The target is a sequence from synaptopodin 2-like protein of jawed vertebrates, possibly a single domain of it. The site considered here takes in strand and loop residues near its N-terminus, around its middle and near its C-terminus.

Target sequence: MGIGDYVCVTIGGGAPWGFRLQGGKEHKQPLQVTKVRKKSKACRAGLCEGDELISINSKPCSELTHSEAMQLIDGSSETLQILIKR

Starting nanobody (VHH): EVQLLESGGGLVQAGDSLRLSCAASGRTSSILAMGWFRQAPGKEREFVAAIIWIVNRKYYADSVKGRFTISRDNAKNTVYLQMNSLKPEDTAIYYCAALVPGGNLKISEAGAYNYWGQGTQVTVSS

The two are predicted to dock like this:
Amino acid sequence: MGIGDYVCVTIGGGAPWGFRLQGGKEHKQPLQVTKVRKKSKACRAGLCEGDELISINSKPCSELTHSEAMQLIDGSSETLQILIKR
Amino acid sequence: EVQLLESGGGLVQAGDSLRLSCAASGRTSSILAMGWFRQAPGKEREFVAAIIWIVNRKYYADSVKGRFTISRDNAKNTVYLQMNSLKPEDTAIYYCAALVPGGNLKISEAGAYNYWGQGTQVTVSS
């Protein structure tokens, strides 16, 4: 068991990225990946169900509602950089 | 393209405190984490502490928990290591390191870090 098991996932190729989230600030729940679609850009980049999102494009997730997080994710044009804790 | 400069090392007695500083310059906006490692003579470099830059999460080696505190000053692009209750076994060269995004990240492993300072000597006498 390692200290600070973080994964920096960089997904290229533009939206759609191929994953779903639950949680957000308004639900007082961490943003977590609930589904990663087979053969998707997210799947190939190594994103896994259950991953907790820590930041989206260098913006901390603790300040984001679910819809704000989705807007950042869907608004990323070429690459999506997310820091997750696994 | 990231440069790191450590300062604050020296010779102290057991029980004393010392504060190390590491100033980052260059393309600092890409830094994901900064950390401190140390290397005693004849030993491998070992993890001391790290901070995840954007979320201010802090991690410590078990040997320093409760004695050392890592912190940052965003305005100066500087990370600090406050070392209290120093022991002779803390004697080492202390290295600052910076981690930029890429792949799977084990913040306690030296191999994950892309940029390193030159090191600053800390010597703790009994």

Residues are numbered sequentially along each chain, not by an antibody scheme. All structures and binding outcomes here are computer predictions, not measurements. Each design is made from and compared with the reference, the best design up to that point. The first reference is the starting nanobody, which the model cannot place on the target with confidence. Mutations are always in the binder.

## Design 1

Trp53 to Leu in CDR2, with Asn104 to Arg and Ser108 to Leu in CDR3, improves predicted binding, and all three are carried forward. The nanobody now has a defined pose, in which Leu108 packs against target Ile3, while Leu53 and Arg104 make no consistent contact. Swapping a small polar side chain for a hydrophobic one plausibly suits Ile3, but no single mutation can be credited.

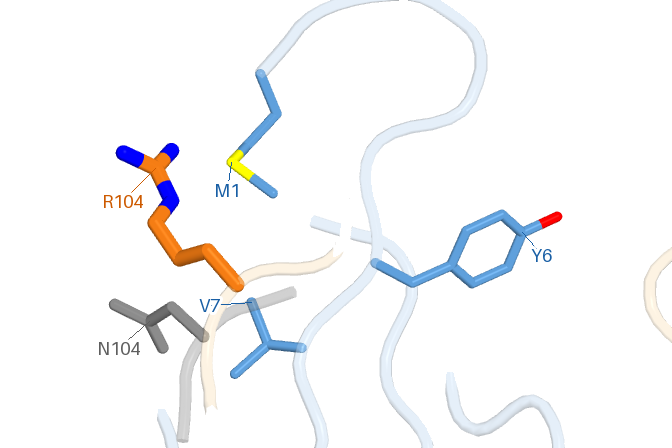
Asn104 to Arg near target Met1, Tyr6 and Val7, with the old side chain gray, the new one orange and target residues blue. Here and below, any dashes link polar atoms that lie close in one sampled model; the text goes by what most predictions agree on, which may be fewer bonds.

## Design 2

Leu105 to Trp and Leu108 to Ala leave predicted binding about unchanged, so the reference stays. Trp105 keeps leucine's packing and backbone hydrogen bond with target Tyr6, and Ala108 still reaches Ile3. Binder Arg57 and Arg104 gain salt bridges to target Glu52 and Asp5, respectively, while binder Ile54 and Ile107 lose some packing. These shifts may offset each other.

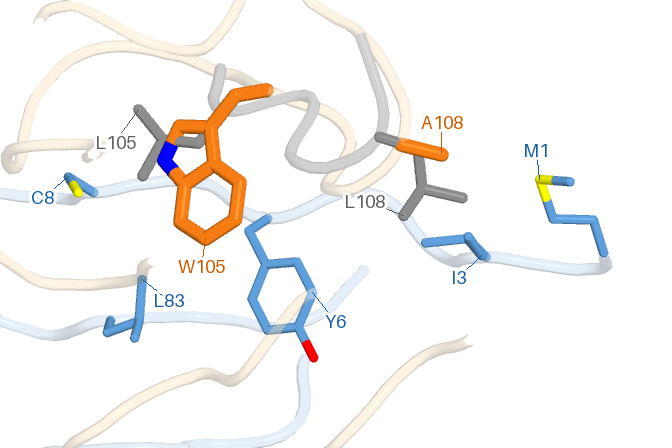
Leu105 to Trp and Leu108 to Ala, with target Ile3, Tyr6, Cys8 and Leu83.

## Design 3

With Arg104 to Ser and Ile107 to Leu, predicted affinity is lower. In the reference, Ile107 forms a backbone hydrogen bond with target Gly4 and packs on Gly4 and Tyr6, whereas Arg104 has no stable partner. The variant has no reliable pose, and the old contacts do not reveal which mutation is responsible.

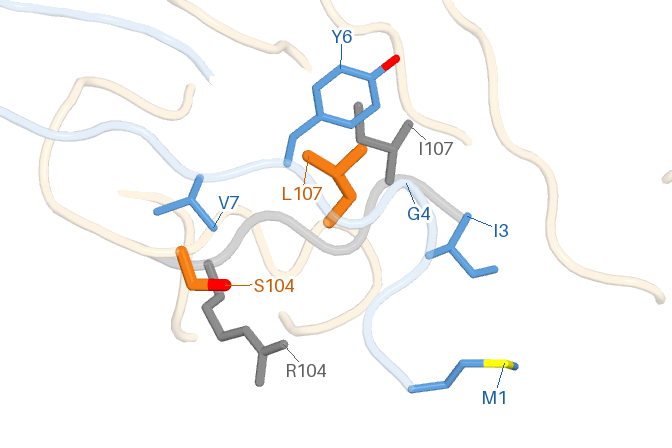
Ile107 to Leu and Arg104 to Ser, with target Ile3, Gly4, Tyr6 and Val7.

## Design 4

Val55 to Leu and Leu105 to Glu bring a large predicted loss. Val55, in CDR2, rests on target Ile54 in the reference, and Leu105 on Tyr6; the variant cannot be confidently placed. A carboxylate is probably a poor substitute for leucine against an aromatic ring, though the bulkier residue at 55 may also contribute.

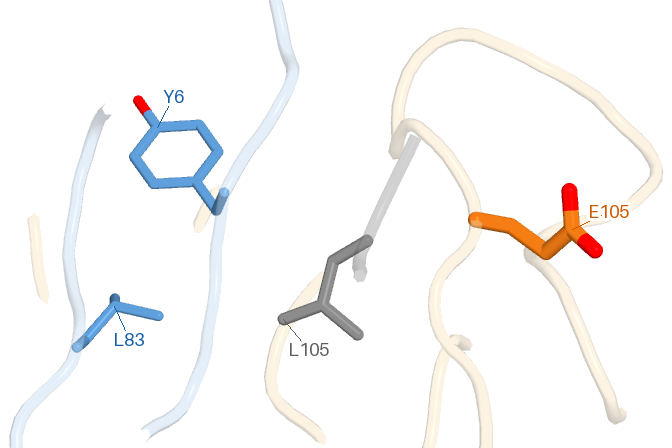
Leu105 to Glu, laid onto the reference pose beside target Tyr6 and Leu83.

## Design 5

Leu32 to Tyr, in CDR1, is predicted to be harmful. Leucine packs against target Leu83, and with tyrosine the pose becomes uncertain. This lone mutation suggests that the spot suits an aliphatic side chain better than a larger ring with a polar tip.

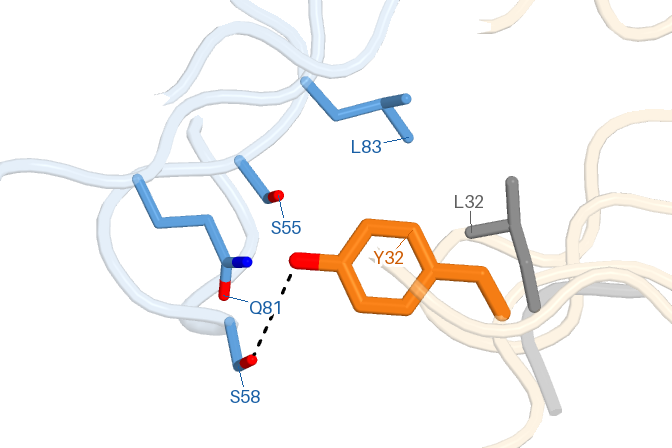
Leu32 to Tyr, with target Ser55, Ser58, Gln81 and Leu83.

## Design 6

The combination of Val55 to Leu, Leu105 to Lys and Ile107 to Ser underperforms badly in silico. The original residues cover target Ile54, Tyr6 and Gly4, and no dependable pose remains without them. Making both 105 and 107 polar likely weakens the packing around Tyr6. However, this design shares Leu55 with design 4, so neither isolates the effect of a charge at 105.

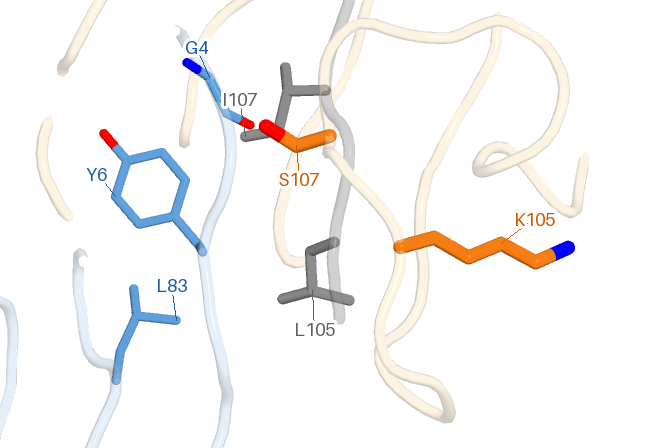
Leu105 to Lys and Ile107 to Ser, laid onto the reference pose beside target Gly4, Tyr6 and Leu83.

## Design 7

Predicted binding is reduced by Leu32 to Tyr, Ile54 to Val and Ile107 to Phe. The model no longer settles on a pose. In the reference, Leu32 meets target Leu83, binder Ile54 lies against target Ser58 and Pro60, and Ile107 meets Gly4 and Tyr6. Tyr32 alone already gives a predicted loss, so little can be inferred about the other two.

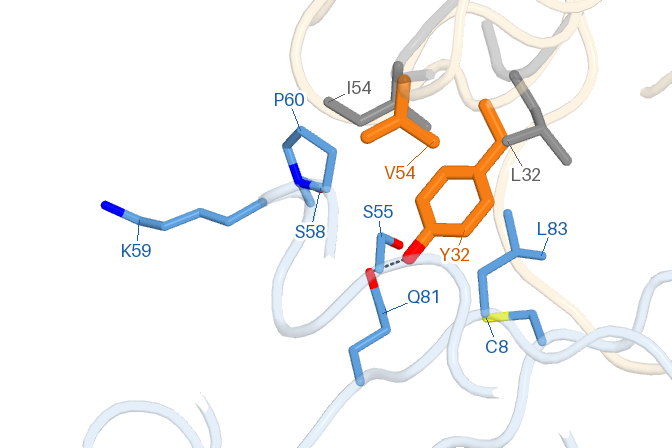
Ile54 to Val and Leu32 to Tyr, with target Ser55, Ser58, Pro60 and Leu83.

## Design 8

Tyr59 to Arg, Arg104 to Leu and Leu105 to Pro make predicted affinity much lower. Tyr59, in CDR2, normally packs on target Ile3, Gly4 and Tyr6 and hydrogen-bonds to Tyr6, while Arg104 has no regular contact. The variant's placement is unresolved. Arginine removes the aromatic ring, and proline lacks the amide hydrogen that 105 may need for its backbone bond to Tyr6; either could explain the loss.

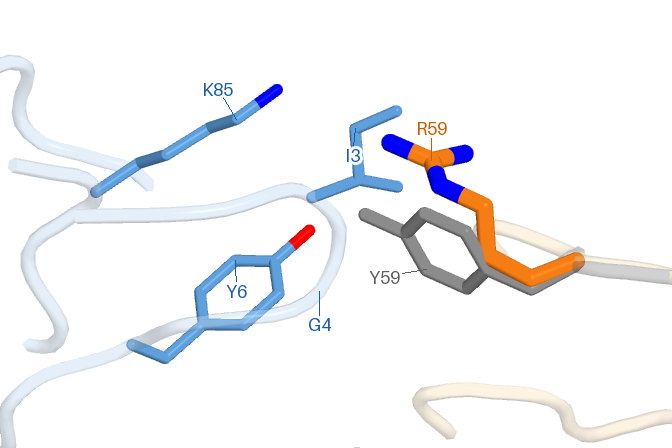
Tyr59 to Arg, laid onto the reference pose beside target Ile3, Gly4, Tyr6 and Lys85.

## Design 9

Leu105 to Ile outperforms the reference in silico and is kept. Both residues pack on target Tyr6 and share a backbone hydrogen bond with it, so the contacts do not explain the gain. One possibility is that β-branched isoleucine favors the extended backbone needed to pair with a target strand.

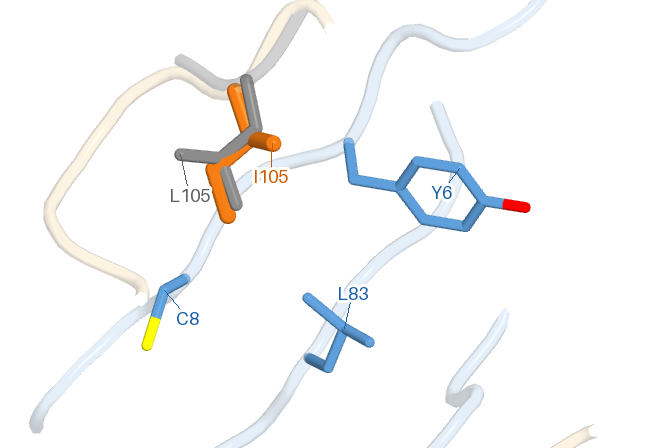
Leu105 to Ile, with target Tyr6, Cys8 and Leu83.

## Design 10

Gly103 to Thr, in CDR3, is predicted to be harmless but no real help, and is not kept. The backbone hydrogen bond to target Cys8 persists. Binder Tyr59 gains packing on Tyr6, while Pro101 loses it on Cys8. Position 103 seems to bind through its main chain and to have room for a small side chain.

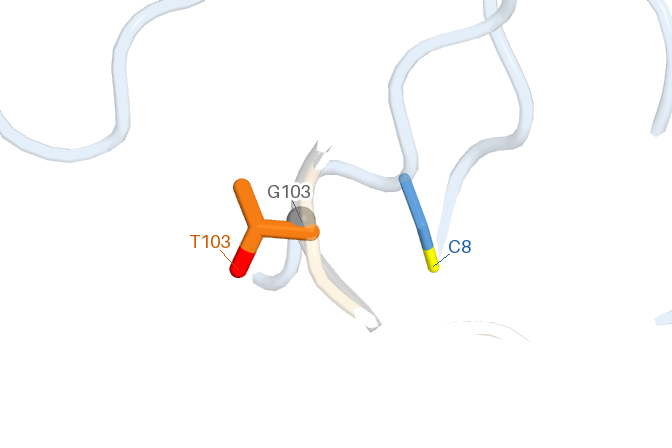
Gly103 to Thr beside target Cys8.

## Design 11

A large predicted loss follows Leu32 to Val and Tyr59 to Gln. The reference uses Leu32 to pack on target Leu83, and Tyr59 to cover Ile3 and Gly4 and hydrogen-bond to Tyr6. The variant has no trustworthy pose. Valine may be too short, and glutamine can form hydrogen bonds but lacks tyrosine's broad ring; their effects cannot be separated.

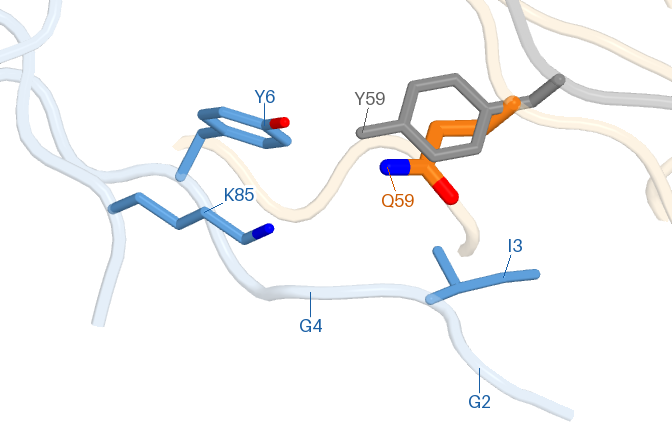
Tyr59 to Gln, with target Ile3, Gly4, Tyr6 and Lys85.

## Design 12

Ile52 to Leu, in CDR2, and Ile107 to Leu improve predicted binding, giving a new reference. Leu52 keeps its contact with target Tyr6 and also reaches Leu83. Leu107 retains the backbone bond and packing at Gly4 and adds Tyr6, which Ile107 does not touch in the outgoing reference. Binder Tyr59 also gains packing on Tyr6, while Pro101 loses Cys8.

Fuller hydrophobic cover of Tyr6 and Leu83 is a plausible cause. Leu107 also appears in design 3, so that loss may reflect Ser104 or the different surrounding residues.

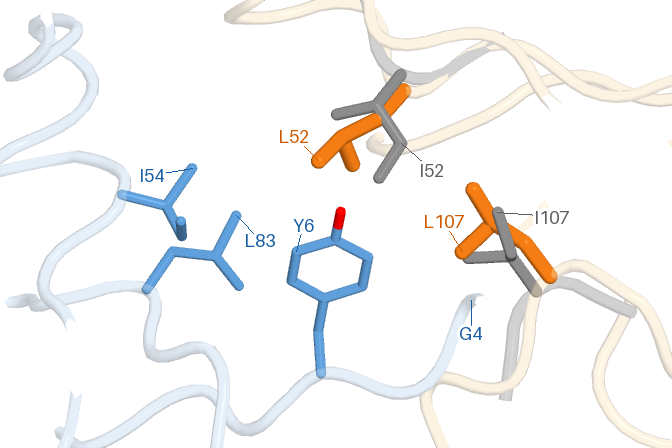
Ile107 to Leu and Ile52 to Leu, with target Gly4, Tyr6, Ile54 and Leu83.

## Design 13

Predicted affinity is higher with Val100 to Leu, Gly102 to Arg and Gly103 to Pro, and all three are retained. None of these CDR3 positions holds a consistent contact in the outgoing reference. Pro103 now restores the backbone hydrogen bond to target Cys8, Arg102 only grazes Cys8, and Leu100 still has no steady partner. Replacing two glycines may stiffen the loop in a shape that pairs with the strand, with proline accepting the bond through its carbonyl.

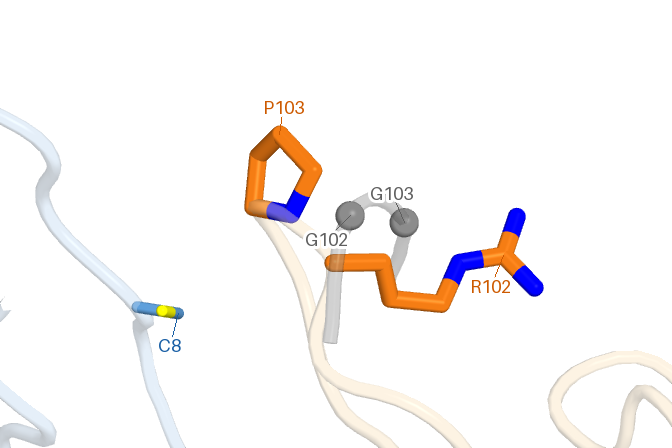
Gly103 to Pro and Gly102 to Arg beside target Cys8, with the old binder laid onto the new pose.

## Design 14

Ile54 to Asp is predicted to be helpful and joins the reference. Isoleucine only packs against target Ser58 and Pro60, whereas aspartate both packs and hydrogen-bonds with Ser55 and Ser58. A short carboxylate is a natural partner for serines, which probably accounts for the gain. Binder Val55 takes over the Pro60 contact, Pro101 now meets Gln81, and Ile105 reaches Cys8.

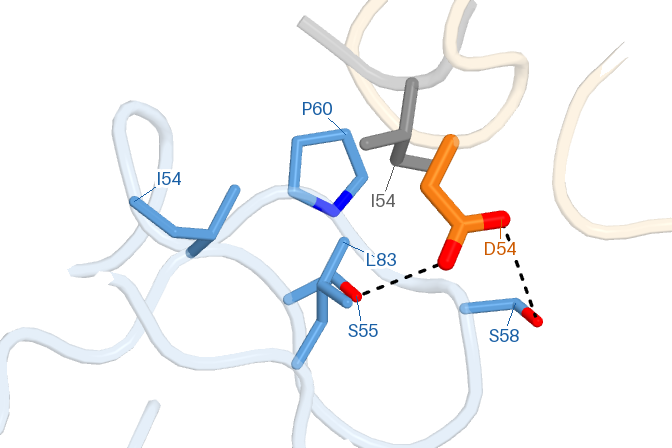
Ile54 to Asp, with target Ser55, Ser58 and Pro60.

## Design 15

Leu107 to Gln and Leu108 to Met sharply reduce predicted binding. The two leucines cover target Ile3, Gly4 and Tyr6, with a backbone bond from 107 to Gly4, and the variant cannot be placed reliably. Polar glutamine is the likelier cause, since methionine remains hydrophobic and 108 accepts alanine in design 2, but neither is tested alone.

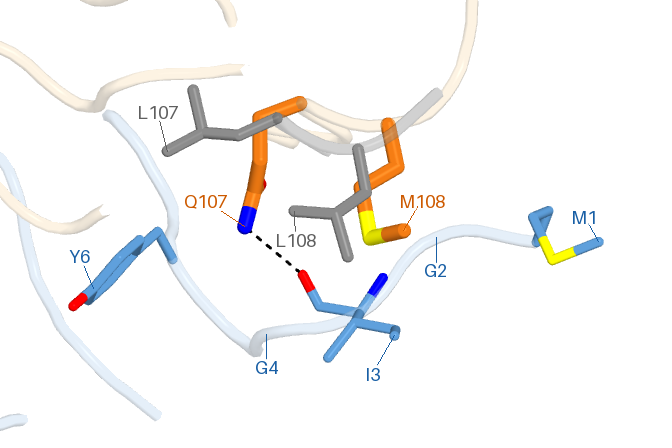
Leu107 to Gln and Leu108 to Met, with target Ile3, Gly4 and Tyr6.

## Design 16

Leu52 to Ile, Arg57 to Tyr and Ile105 to Trp together are predicted to be very harmful. All three original residues meet target Tyr6: Arg57 by a hydrogen bond, Leu52 by packing that extends to Leu83, and Ile105 by a backbone bond and packing that extends to Cys8. No convincing pose survives. Ile52 and Trp105 are compatible with a pose in design 2, so Tyr57, or crowding in this changed interface, may be responsible.

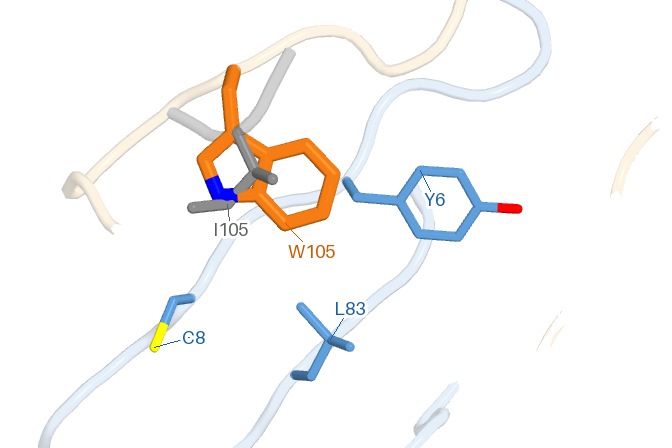
Ile105 to Trp, with target Tyr6, Cys8 and Leu83.

## Design 17

With Val55 to Ser and Leu107 to Phe, the nanobody underperforms by a wide margin in silico. In the reference, Val55 packs on target Ile54 and Pro60, and Leu107 on Gly4 and Tyr6; the variant's position is uncertain. Serine offers little nonpolar surface, and phenylalanine may be too bulky, though neither effect is isolated.

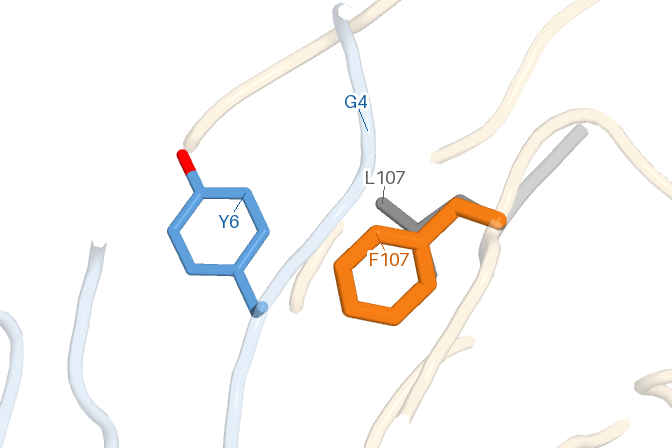
Leu107 to Phe, with target Gly4 and Tyr6.

## Design 18

Pro101 to Phe gives much lower predicted affinity. Phenylalanine keeps proline's packing on target Gln81 and adds Cys8, and binder Tyr59 gains packing on Tyr6. These extra contacts do not explain the loss. Proline's ring may matter because it holds CDR3 in shape.

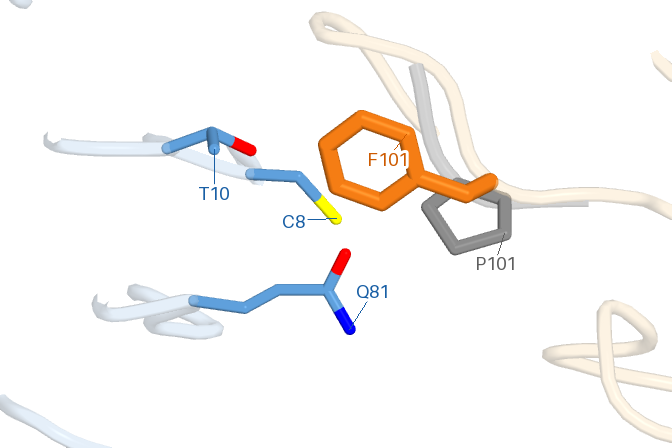
Pro101 to Phe, with target Cys8, Thr10 and Gln81.

## Design 19

Lys58 to Ile, Leu108 to Gly and Gly111 to Ser produce a predicted loss, so the reference stands. Binder positions 58 and 111 have no lasting target contact before or after. Gly108 trades side-chain packing on target Ile3 for a backbone hydrogen bond to it. Binder Phe47, Arg57 and Tyr59 gain packing on target Ile3, Ile54 and Tyr6, respectively, but Ile105 loses Cys8 and Leu107 loses its packing on Tyr6. The looser CDR3 packing may outweigh the additions.

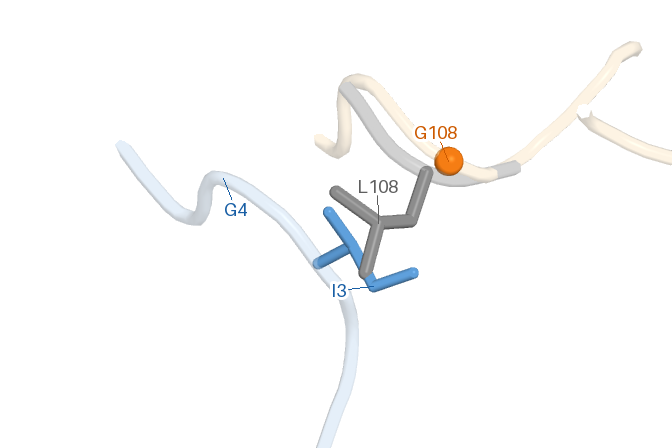
Leu108 to Gly, with target Ile3 and Gly4.

## What the target wants

Design 14 is the best overall, with a confidently modelled interface and far better predicted binding than the start.

Final sequence: EVQLLESGGGLVQAGDSLRLSCAASGRTSSILAMGWFRQAPGKEREFVAAILLDVNRKYYADSVKGRFTISRDNAKNTVYLQMNSLKPEDTAIYYCAALLPRPRIKLLEAGAYNYWGQGTQVTVSS

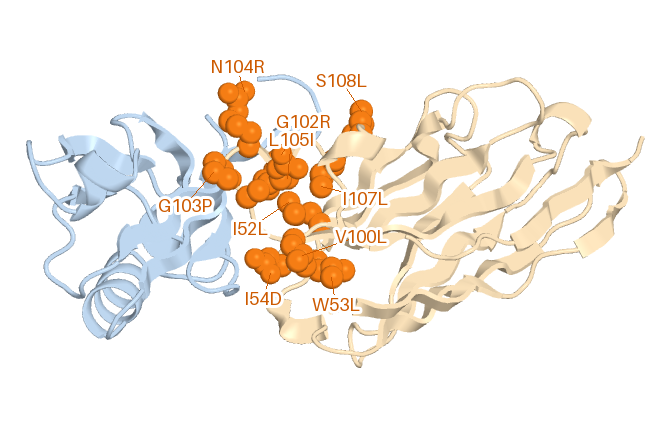
The final complex, with the target pale blue, the binder pale orange and side chains that differ from the start as orange spheres.

The predictions favor a CDR3 that runs alongside the target's N-terminal segment, with backbone hydrogen bonds from binder Pro103, Ile105 and Leu107 to target Cys8, Tyr6 and Gly4. Binder Lys106 adds a salt bridge to target Asp5, though it is never varied.

Around target Tyr6 and Leu83, they favor medium-sized aliphatic side chains: leucine at binder positions 32, 52 and 107, and isoleucine at 105. Binder Tyr59 and Arg57 hydrogen-bond to Tyr6, and Tyr59 and Leu108 cover Ile3. On the CDR2 side, the preferred pattern is Asp54 against target Ser55 and Ser58, next to a compact, nonpolar Val55 against target Ile54 and Pro60. Proline is favored at binder position 101, by target Gln81.

The clearest mutations to avoid are Leu32 to Tyr and Pro101 to Phe, each predicted to be harmful alone. Polar or charged residues at 105 and 107, proline at 105, and replacements for Val55 or Tyr59 also look unfavorable, but that evidence comes only from combined mutations.